Q: The target is prophage CP4-57 integrase from Pasteurellaceae, possibly a single domain of it: MPINEILPKVVIEALESLYNQGKGDTLKRTIRLLNEVLNFAVNYGLIAFNPCLRINEVFNFGKSSNNPAITPKELPELIKAVMYSSAAIQTKLLFKFQLLTMVRPAEASNATWSEIDFKKSLWTIPANRMKKRHPFVIPLSSQAMAILNKMKSISVKSEYVFQSWIKSNQPMSSQTINKMLVDLGYKNKQTAHGLRTIGRTYLADQRIDYEVAEMCISHKTGTQTGKIYDRADFLEQRKPVMQLWGDYVEQCER

The starting binder is a nanobody, numbered sequentially along its chain: QVQLQESGGGLVQAGGSLRLSCAASGRTSIIYAMGWFRQAPGKEREFVATIKWRSGKTYYTDSVKGRFTISRDNAKNTVYLQMNSLKPDDTAVYYCAARTLPYRDVSSLSNVDYWGQGTQVTVSS

Here is the predicted structure of the unmutated complex.
Amino acid sequence: MPINEILPKVVIEALESLYNQGKGDTLKRTIRLLNEVLNFAVNYGLIAFNPCLRINEVFNFGKSSNNPAITPKELPELIKAVMYSSAAIQTKLLFKFQLLTMVRPAEASNATWSEIDFKKSLWTIPANRMKKRHPFVIPLSSQAMAILNKMKSISVKSEYVFQSWIKSNQPMSSQTINKMLVDLGYKNKQTAHGLRTIGRTYLADQRIDYEVAEMCISHKTGTQTGKIYDRADFLEQRKPVMQLWGDYVEQCER
Amino acid sequence: QVQLQESGGGLVQAGGSLRLSCAASGRTSIIYAMGWFRQAPGKEREFVATIKWRSGKTYYTDSVKGRFTISRDNAKNTVYLQMNSLKPDDTAVYYCAARTLPYRDVSSLSNVDYWGQGTQVTVSS
């Protein structure tokens, strides 16, 4: 097939077997490489536009084999398994806090009290703790705030919200939640890193705008050429979205 | 609370141009998107155009693409609709609309939180 006759429908049909085989990571890499080839062809004047530029939005990549995640519908079973387990209360609260805030495991486990603005219900992760080296502000749902208040009432005096109960002046390990999930029978079903995928999928199900939902997991959208104009963090828009998510998580525990 | 004030409507001959304005006041920091709907006599209100407030991304109904341009003035909290090559079928009351929640369906009537009073646009043949 000549490159100038490639249609999105033809490409989707060709790739659909990879999708149906559950090879989502392979499919994602294939789409990325296809777009690199087609964009090269545009840049050299061989075709006028990339007909497959947004083809990744057709496929559901929520079933990544590297960081598997359950669906939002399956979340009640997971939360009940965690909350009724023999895990320490601090581990259960860390699990909920990470789930509610949609952050990475290390970001949650290393949280400090100085990062929390209780008056504004905001958590600011400084740039040196972020993968992208920019500070990130997280609106805290009422459920996330309740977790922080509970930790304040039961924790020893420490700079860390989730202080290690074994080692002085250290936070709980960023592997704590992964180990708990494996012990509960979630190996290959749900990882700690994948907890944010449950939330992200829920926001898509609720029809939350793509750009706002991506920013809830600290992912910026837009092109490099629009980077300055696309630096909006959507803080005011993320506040009701994070509360919507918190309300669902609370519902799942009932 | 957000208040919306439209201006710029009127009578114009086919092929002419008009520019509508909608100024937002009150708690404008909560605005996610602003846009325009229109309602011709005896018809349901229909989507015309919207602009996402922060990103500047624009969306248009098919019948106005290439003829209408939506834009925003950050300093004035104002959205504009530049309407070129006007047709008699464009005759309607044009309503400014504001949304505060970030739902992705920008064309839905049910997702509009605030409406303006409307401004009449009449295109004579």
């Amino acid at each position: 097939m000549p490159i100038n006759e490639i249609l999105p429908k033809v490409v989707i049909e060709a790739l659909e077997s990879l999708y149906n085989q559950g090879k989502g990571d392979t499919l994602k890499r294939t789409i990325r490489l296809l777009n690199e080839v087609l964009n090269f062809a545009v840049n050299y004047g061989l075709i006028a536009f990339n007909p497959c530029l947004r083809i990744n939005e057709v496929f559901n990549f929520g079933k990544s084999s590297n960081n598997p995640a359950i669906t939002p519908k399956e979340l009640p079973e997971l939360i009940k398994a965690v909350m009724y387990s023999s895990a320490a209360i601090q581990t259960k609260l860390l699990f909920k806090f990470q789930l509610l805030t949609m952050v990475r495991p290390a970001e949650a486990s290393n949280a400090t009290w100085s990062e929390i603005d209780f008056k504004k219900s905001l958590w600011t992760i400084p740039a040196n703790r972020m993968k992208k080296r920019h500070p990130f502000v997280i609106p805290l749902s009422s459920q996330a705030m309740a977790i922080l208040n509970k930790m304040k009432s039961i924790s020893v005096k420490s700079e860390y919200v989730f202080q290690s109960w074994i080692k002085s002046n250290q936070p709980m390990s960023s592997q704590t939640i992964n180990k708990m999930l494996v012990d509960l029978g979630y190996k290959n079903k749900q990882t700690a890193h994948g907890l944010r995928t449950i939330g992200r999928t829920y926001l898509a199900d609720q029809r939350i705008d793509y750009e706002v939902a991506e920013m809830c997991i600290s992912h910026k959208t837009g092109t490099q050429t629009g980077k300055i104009y696309d630096r909006a963090d959507f803080l005011e828009q993320r506040k009701p979205v994070m509360q919507l998510w918190g309300d669902y998580v609370e519902q799942c525990e009932r | 609370q957000v208040q919306l004030q439209e201006s710029g409507g009127g009578l114009v001959q086919a092929g002419g141009s008009l520019r509508l304005s909608c100024a937002a006041s009150g708690r404008t920091s909560i605005i996610y998107a602003m846009g325009w709907f229109r309602q011709a006599p005896g018809k349901e209100r229909e989507f015309v155009a919207t602009i996402k407030w922060r990103s500047g991304k624009t969306y248009y109904t098919d019948s106005v693409k290439g003829r209408f341009t939506i834009s925003r003035d950050n300093a004035k909290n104002t959205v504009y609709l530049q309407m070129n090559s006007l047709k008699p079928d464009d005759t309607a009351v044009y309503y400014c609309a504001a949304r505060t929640l970030p739902y992705r369906d920008v064309s839905s009537l049910s997702n509009v939180d605030y409406w303006g009073q409307g401004t009449q646009v009449t295109v004579s043949s």

A: All structures and binding effects here are computational predictions, with no experimental measurement behind them.

Q: What does Tyr103Trp do in the binder's CDR3?

A: It is predicted to be tolerated, and the starting design remains the incumbent. Tyrosine rests against target Ile208; tryptophan keeps that contact and reaches Gln206. Elsewhere, binder Tyr32 picks up target Phe234, while binder Arg104 trades a hydrogen bond to the target backbone at Ala204 for one at Ile208 and stops packing against Asp209. The larger ring seems to fit without net benefit.

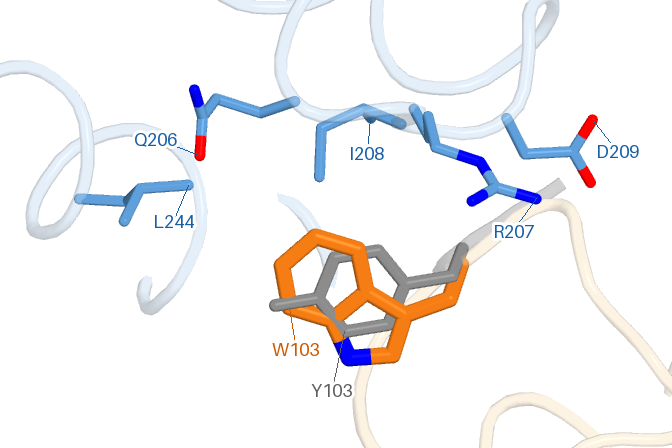
Tyr103Trp near target Gln206 and Ile208, with the old side chain gray, the new one orange and target residues blue. In every panel, a dashed line is a polar contact in that particular model; the text counts only contacts that most of the models share.

Q: And Tyr32Ile, in CDR1?

A: This variant ranks lower. Tyrosine hydrogen-bonds to target Asp209 and lies against it and Gln237. Isoleucine cannot be placed reliably, but the shorter, branched side chain plausibly fails to cover the same surface.

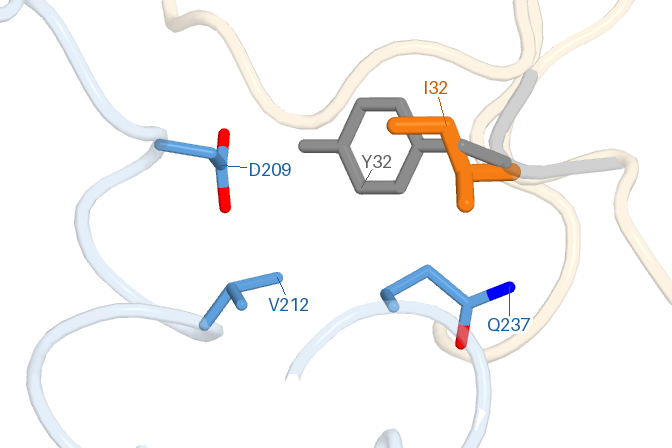
Tyr32Ile overlaid on the incumbent's pose, with target Asp209, Val212 and Gln237.

Q: What about Ile30Asn together with Ile31Leu, also in CDR1?

A: The pair is predicted to be damaging. Binder Ile30 only grazes target Gln237, whereas Ile31 hydrogen-bonds to it through the backbone. The variant's pose is uncertain. Either replacement might alter the loop shape supporting that bond.

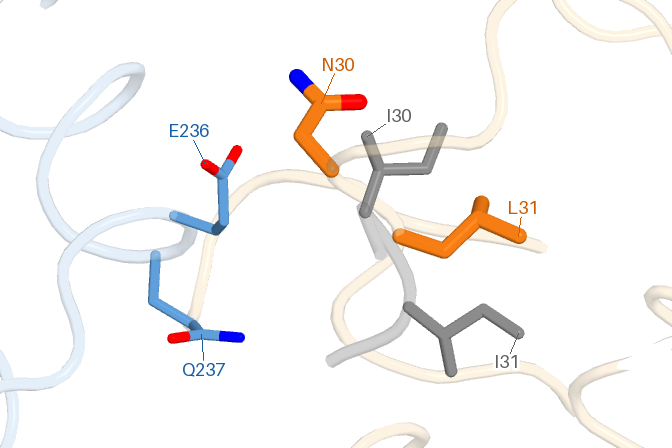
Ile30Asn and Ile31Leu beside target Glu236 and Gln237.

Q: How does Ser55Asp in CDR2 fare with Arg104Tyr in CDR3?

A: It ranks far lower, with no dependable pose. Binder Ser55 has no steady contact to lose. Arg104, however, hydrogen-bonds to the backbone of target Ala204, pairs backbone to backbone with Arg207, and lies along Arg207, Ile208 and Asp209. That makes it the likelier cause, though this variant cannot separate the replacements.

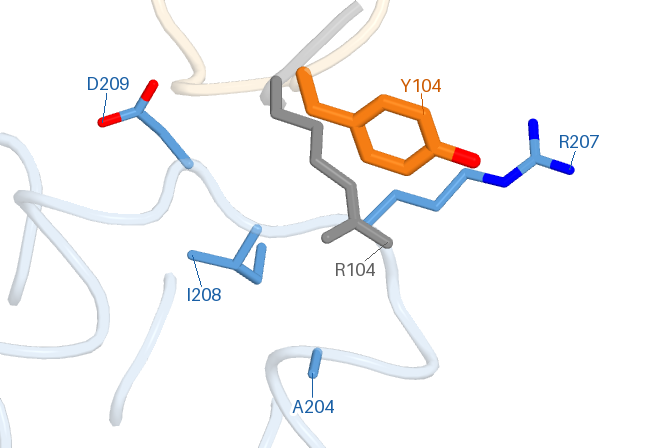
Arg104Tyr overlaid on the incumbent's pose, with target Ala204, Arg207, Ile208 and Asp209.

Q: Suppose Ser55Asn is combined with Tyr103Phe?

A: The ranking is essentially unchanged, so the incumbent stays. Asparagine just brushes target Glu211. Phenylalanine keeps tyrosine's contact with target Ile208 and adds Gln206, suggesting that the hydroxyl at binder position 103 is dispensable.

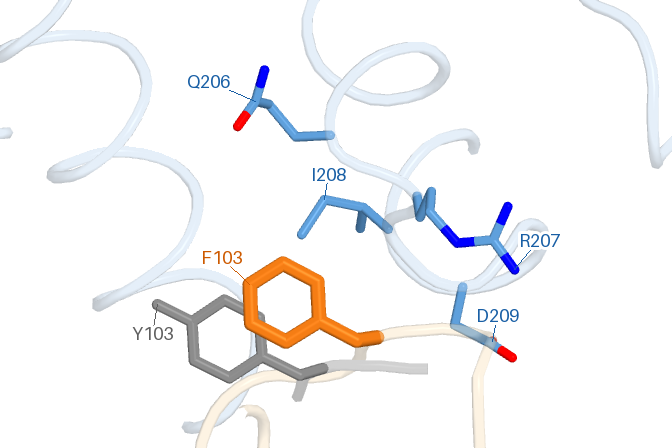
Tyr103Phe beside target Gln206, Arg207, Ile208 and Asp209.

Q: And Arg104Tyr alone?

A: It is predicted to be severely damaging, enough to account for the earlier result with Ser55Asp. No trustworthy pose emerges. Arginine's flexible, positively charged side chain can follow the target loop and donate hydrogen bonds to its backbone, which a stiff ring probably cannot imitate.

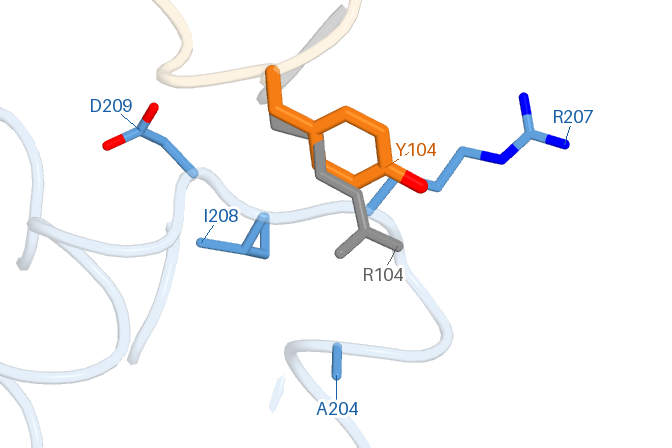
Arg104Tyr alone, overlaid on the incumbent's pose near target Ala204 and Arg207 to Asp209.

Q: What happens with Pro102Leu plus Tyr103Phe in CDR3?

A: This variant ranks much lower and cannot be positioned with confidence. Binder Pro102 forms a backbone hydrogen bond with target Asp209 and nestles against Val212 and Val241, so its ring may both shape the loop and fill a hydrophobic patch. Because Tyr103Phe is tolerated alongside Ser55Asn, suspicion falls on Pro102Leu, though it is not isolated.

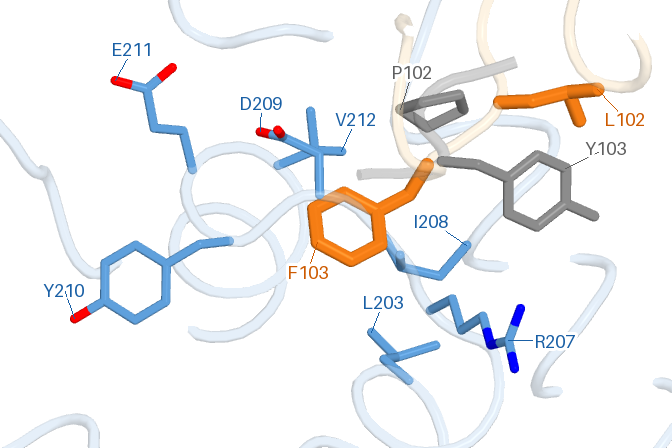
Pro102Leu and Tyr103Phe overlaid on the incumbent's pose, with target Ile208, Asp209 and Val212.

Q: What does Ser55Ile do?

A: It is predicted to be advantageous and becomes the incumbent. Where serine makes no lasting contact, isoleucine packs against target Glu211, Tyr229 and Phe234. A larger nonpolar side chain suits aromatic neighbours, and it appears to extend the interface in a way that polar asparagine does not.

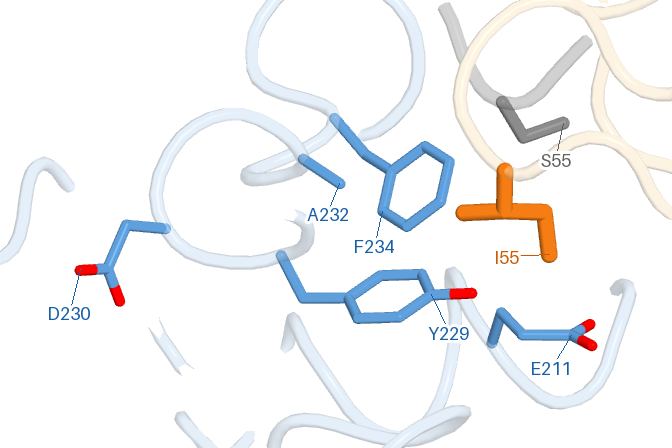
Ser55Ile among target Glu211, Tyr229 and Phe234.

Q: With Ile55 in place, what about Tyr59Phe in CDR2?

A: This replacement is predicted to be tolerated but is not kept. Tyrosine only skims the target's Arg54, and phenylalanine has no steady contact. Binder Ile55 also loses touch with target Tyr229, so neither contact seems essential.

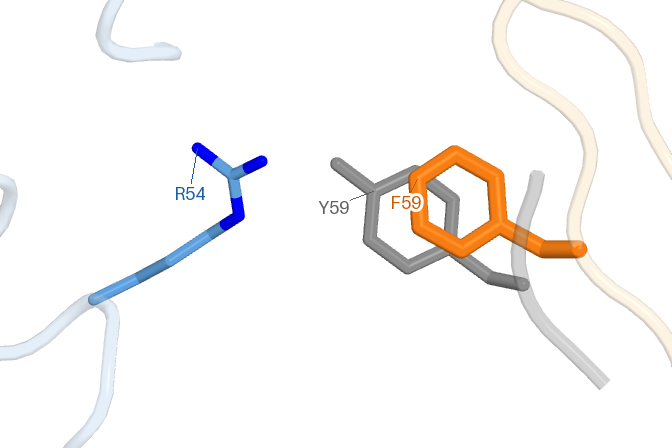
Tyr59Phe near the target's Arg54.

Q: And Tyr103Asp?

A: The variant ranks far lower, and its pose is unresolved. Aspartate removes the ring that covers target Ile208 and would bring negative charge near target Asp209. Both are plausible costs at a position that accepts tryptophan and phenylalanine.

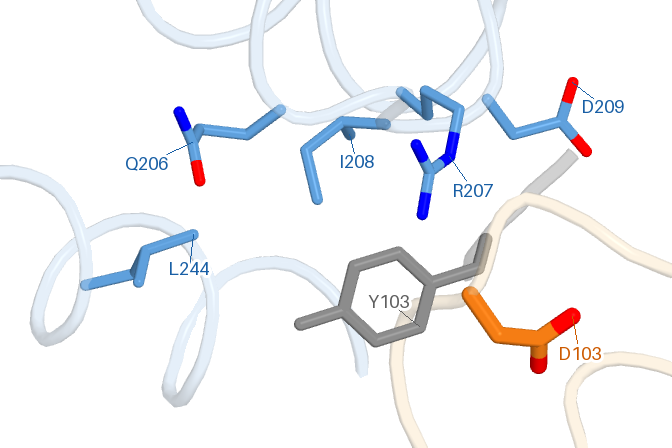
Tyr103Asp overlaid on the incumbent's pose, with target Gln206, Ile208 and Asp209.

Q: How about Arg104Pro?

A: It is predicted to be highly damaging. In the incumbent, arginine hydrogen-bonds to the backbone of target Glu57 and Ile208, and pairs its own backbone with that of target Arg207. The variant gives no reliable pose. Proline lacks a backbone NH and, like tyrosine, arginine's long charged arm, so it probably cannot sustain this network.

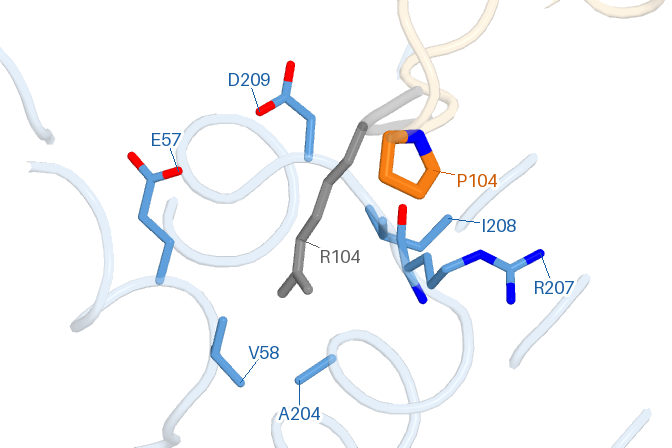
Arg104Pro overlaid on the incumbent's pose, with target Glu57, Arg207, Ile208 and Asp209.

Q: What comes of Tyr32Phe together with Tyr59Glu?

A: The pair ranks far higher, and both replacements join Ile55 in the new incumbent. Phenylalanine gives up the hydrogen bond to target Asp209 but still packs against Asp209, Val212 and Gln237. Glu59 makes no steady contact, and binder Arg104 gains packing against target Ile208. These contacts do not explain so large a gain, and neither replacement can take sole credit. Given the result with isoleucine, the ring at position 32 seems to matter more than its hydroxyl.

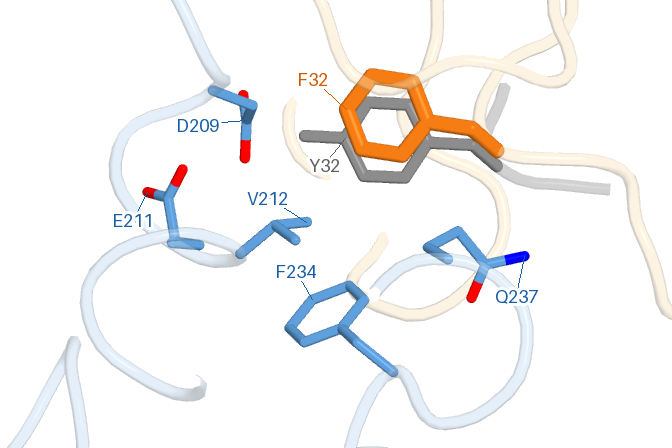
Tyr32Phe beside target Asp209, Val212 and Gln237.

Q: What does Tyr103Gln do on that background?

A: It ranks lower. Tyrosine's packing on target Ile208 gives way to glancing contacts from Gln206 through Asp209, and new packing between binder Lys57 and target Glu211 does not compensate. Neutral glutamine lacks aspartate's charge, so the missing aromatic face itself appears to matter.

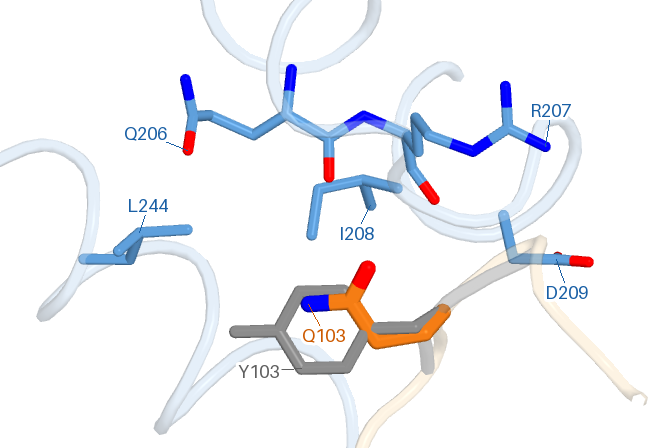
Tyr103Gln beside target Gln206, Arg207, Ile208 and Asp209.

Q: And Ile31Ser in CDR1?

A: This is predicted to be very damaging, leaving the pose uncertain. Isoleucine's hydrogen bond to target Gln237 uses its backbone, which serine also has, so contacts alone do not explain the drop. The bulky, branched side chain may hold CDR1 in shape.

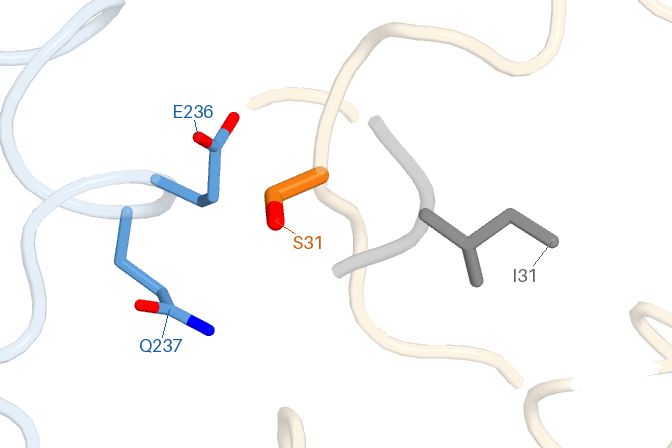
Ile31Ser near target Glu236 and Gln237.

Q: What if Arg27Tyr in CDR1 accompanies the reversal Phe32Tyr?

A: That variant ranks far lower. Binder Arg27's faint contact with target Glu236 disappears, as does binder Ser29's backbone hydrogen bond to target Gln237. Yet Tyr32 regains its bond to target Asp209 and adds Phe234, and binder Pro102 reaches Gln237. Extra contacts need not improve a design. The result fits a preference for Phe32, but losing a positive charge near Glu236 could also be responsible.

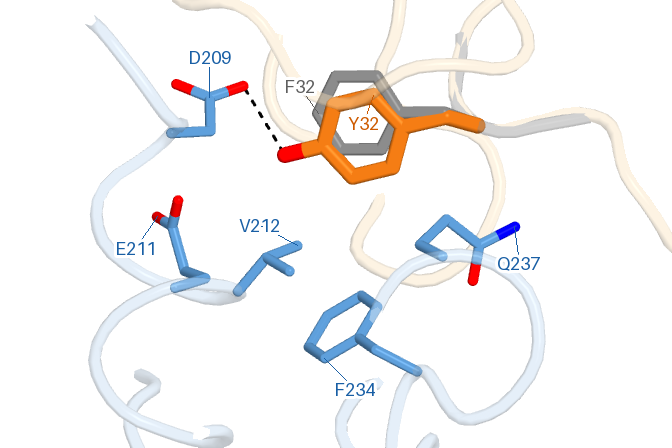
Phe32Tyr near target Asp209, Phe234 and Gln237, with the incumbent overlaid on the variant's pose.

Q: How does the binder's Arg54Phe fare in CDR2?

A: It is predicted to be tolerated, and the incumbent stands. Both side chains lean on target Phe234, suggesting that this contact depends on surface more than on charge.

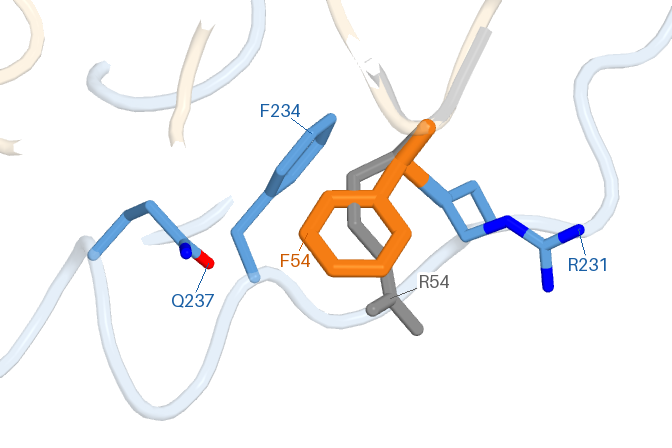
Arg54Phe near target Arg231 and Phe234, with the incumbent overlaid on the variant's pose.

Q: And Ser29His in CDR1?

A: It ranks about level and is not carried forward. Serine's backbone hydrogen bond to target Gln237 is exchanged for histidine packing against Glu236, apparently an even trade.

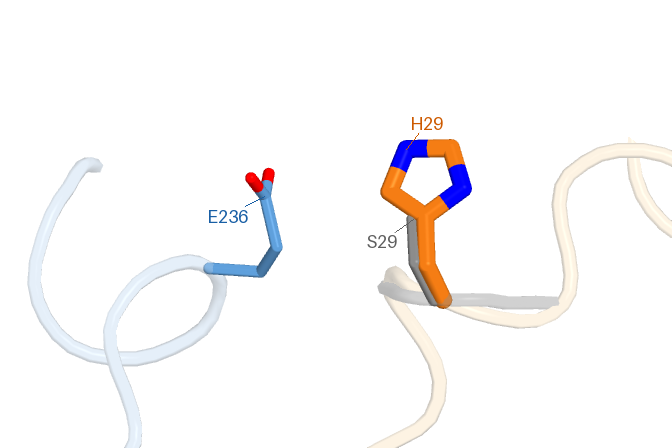
Ser29His beside target Glu236, with the incumbent overlaid on the variant's pose.

Q: Which design is best overall?

A: The one carrying Tyr32Phe, Ser55Ile and Tyr59Glu ranks far higher than the start, although confidence in its predicted interface is only moderate. Its sequence is: QVQLQESGGGLVQAGGSLRLSCAASGRTSIIFAMGWFRQAPGKEREFVATIKWRIGKTEYTDSVKGRFTISRDNAKNTVYLQMNSLKPDDTAVYYCAARTLPYRDVSSLSNVDYWGQGTQVTVSS

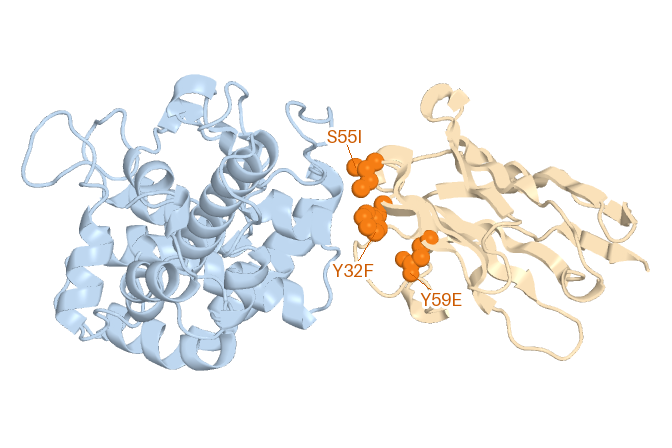
The whole final complex, with the target pale blue, the binder pale orange and side chains differing from the start as orange spheres.

Q: What does this target want from a binder?

A: The predictions favor a CDR3 fitted closely to the target loop from Arg207 to Asp209. Binder Pro102 supplies a backbone bond and a compact ring against target Val212 and Val241, with binder Leu101 on target Pro240 nearby. Position 103 needs an aromatic side chain over target Ile208. Position 104 favors arginine, hydrogen-bonded to the loop's backbone, despite its closeness to the like charge of target Arg200.

In CDR1, they favor Ile31, backbone bonds from binder residues 29 to 31 to target Gln237, and a ring at 32, with phenylalanine ranking best when paired with Glu59. In CDR2, they favor nonpolar Ile55 against target Glu211 and Phe234. Binder Lys52 forms salt bridges with target Asp209 and Glu211, and Lys57 with Glu211, though neither lysine is varied. Positions 29, 54 and 59 allow some freedom.

The replacements to avoid are tyrosine or proline at 104, aspartate or glutamine at 103, serine at 31, isoleucine at 32 and probably leucine at 102, along with the pairs Ile30Asn with Ile31Leu and Arg27Tyr with Phe32Tyr.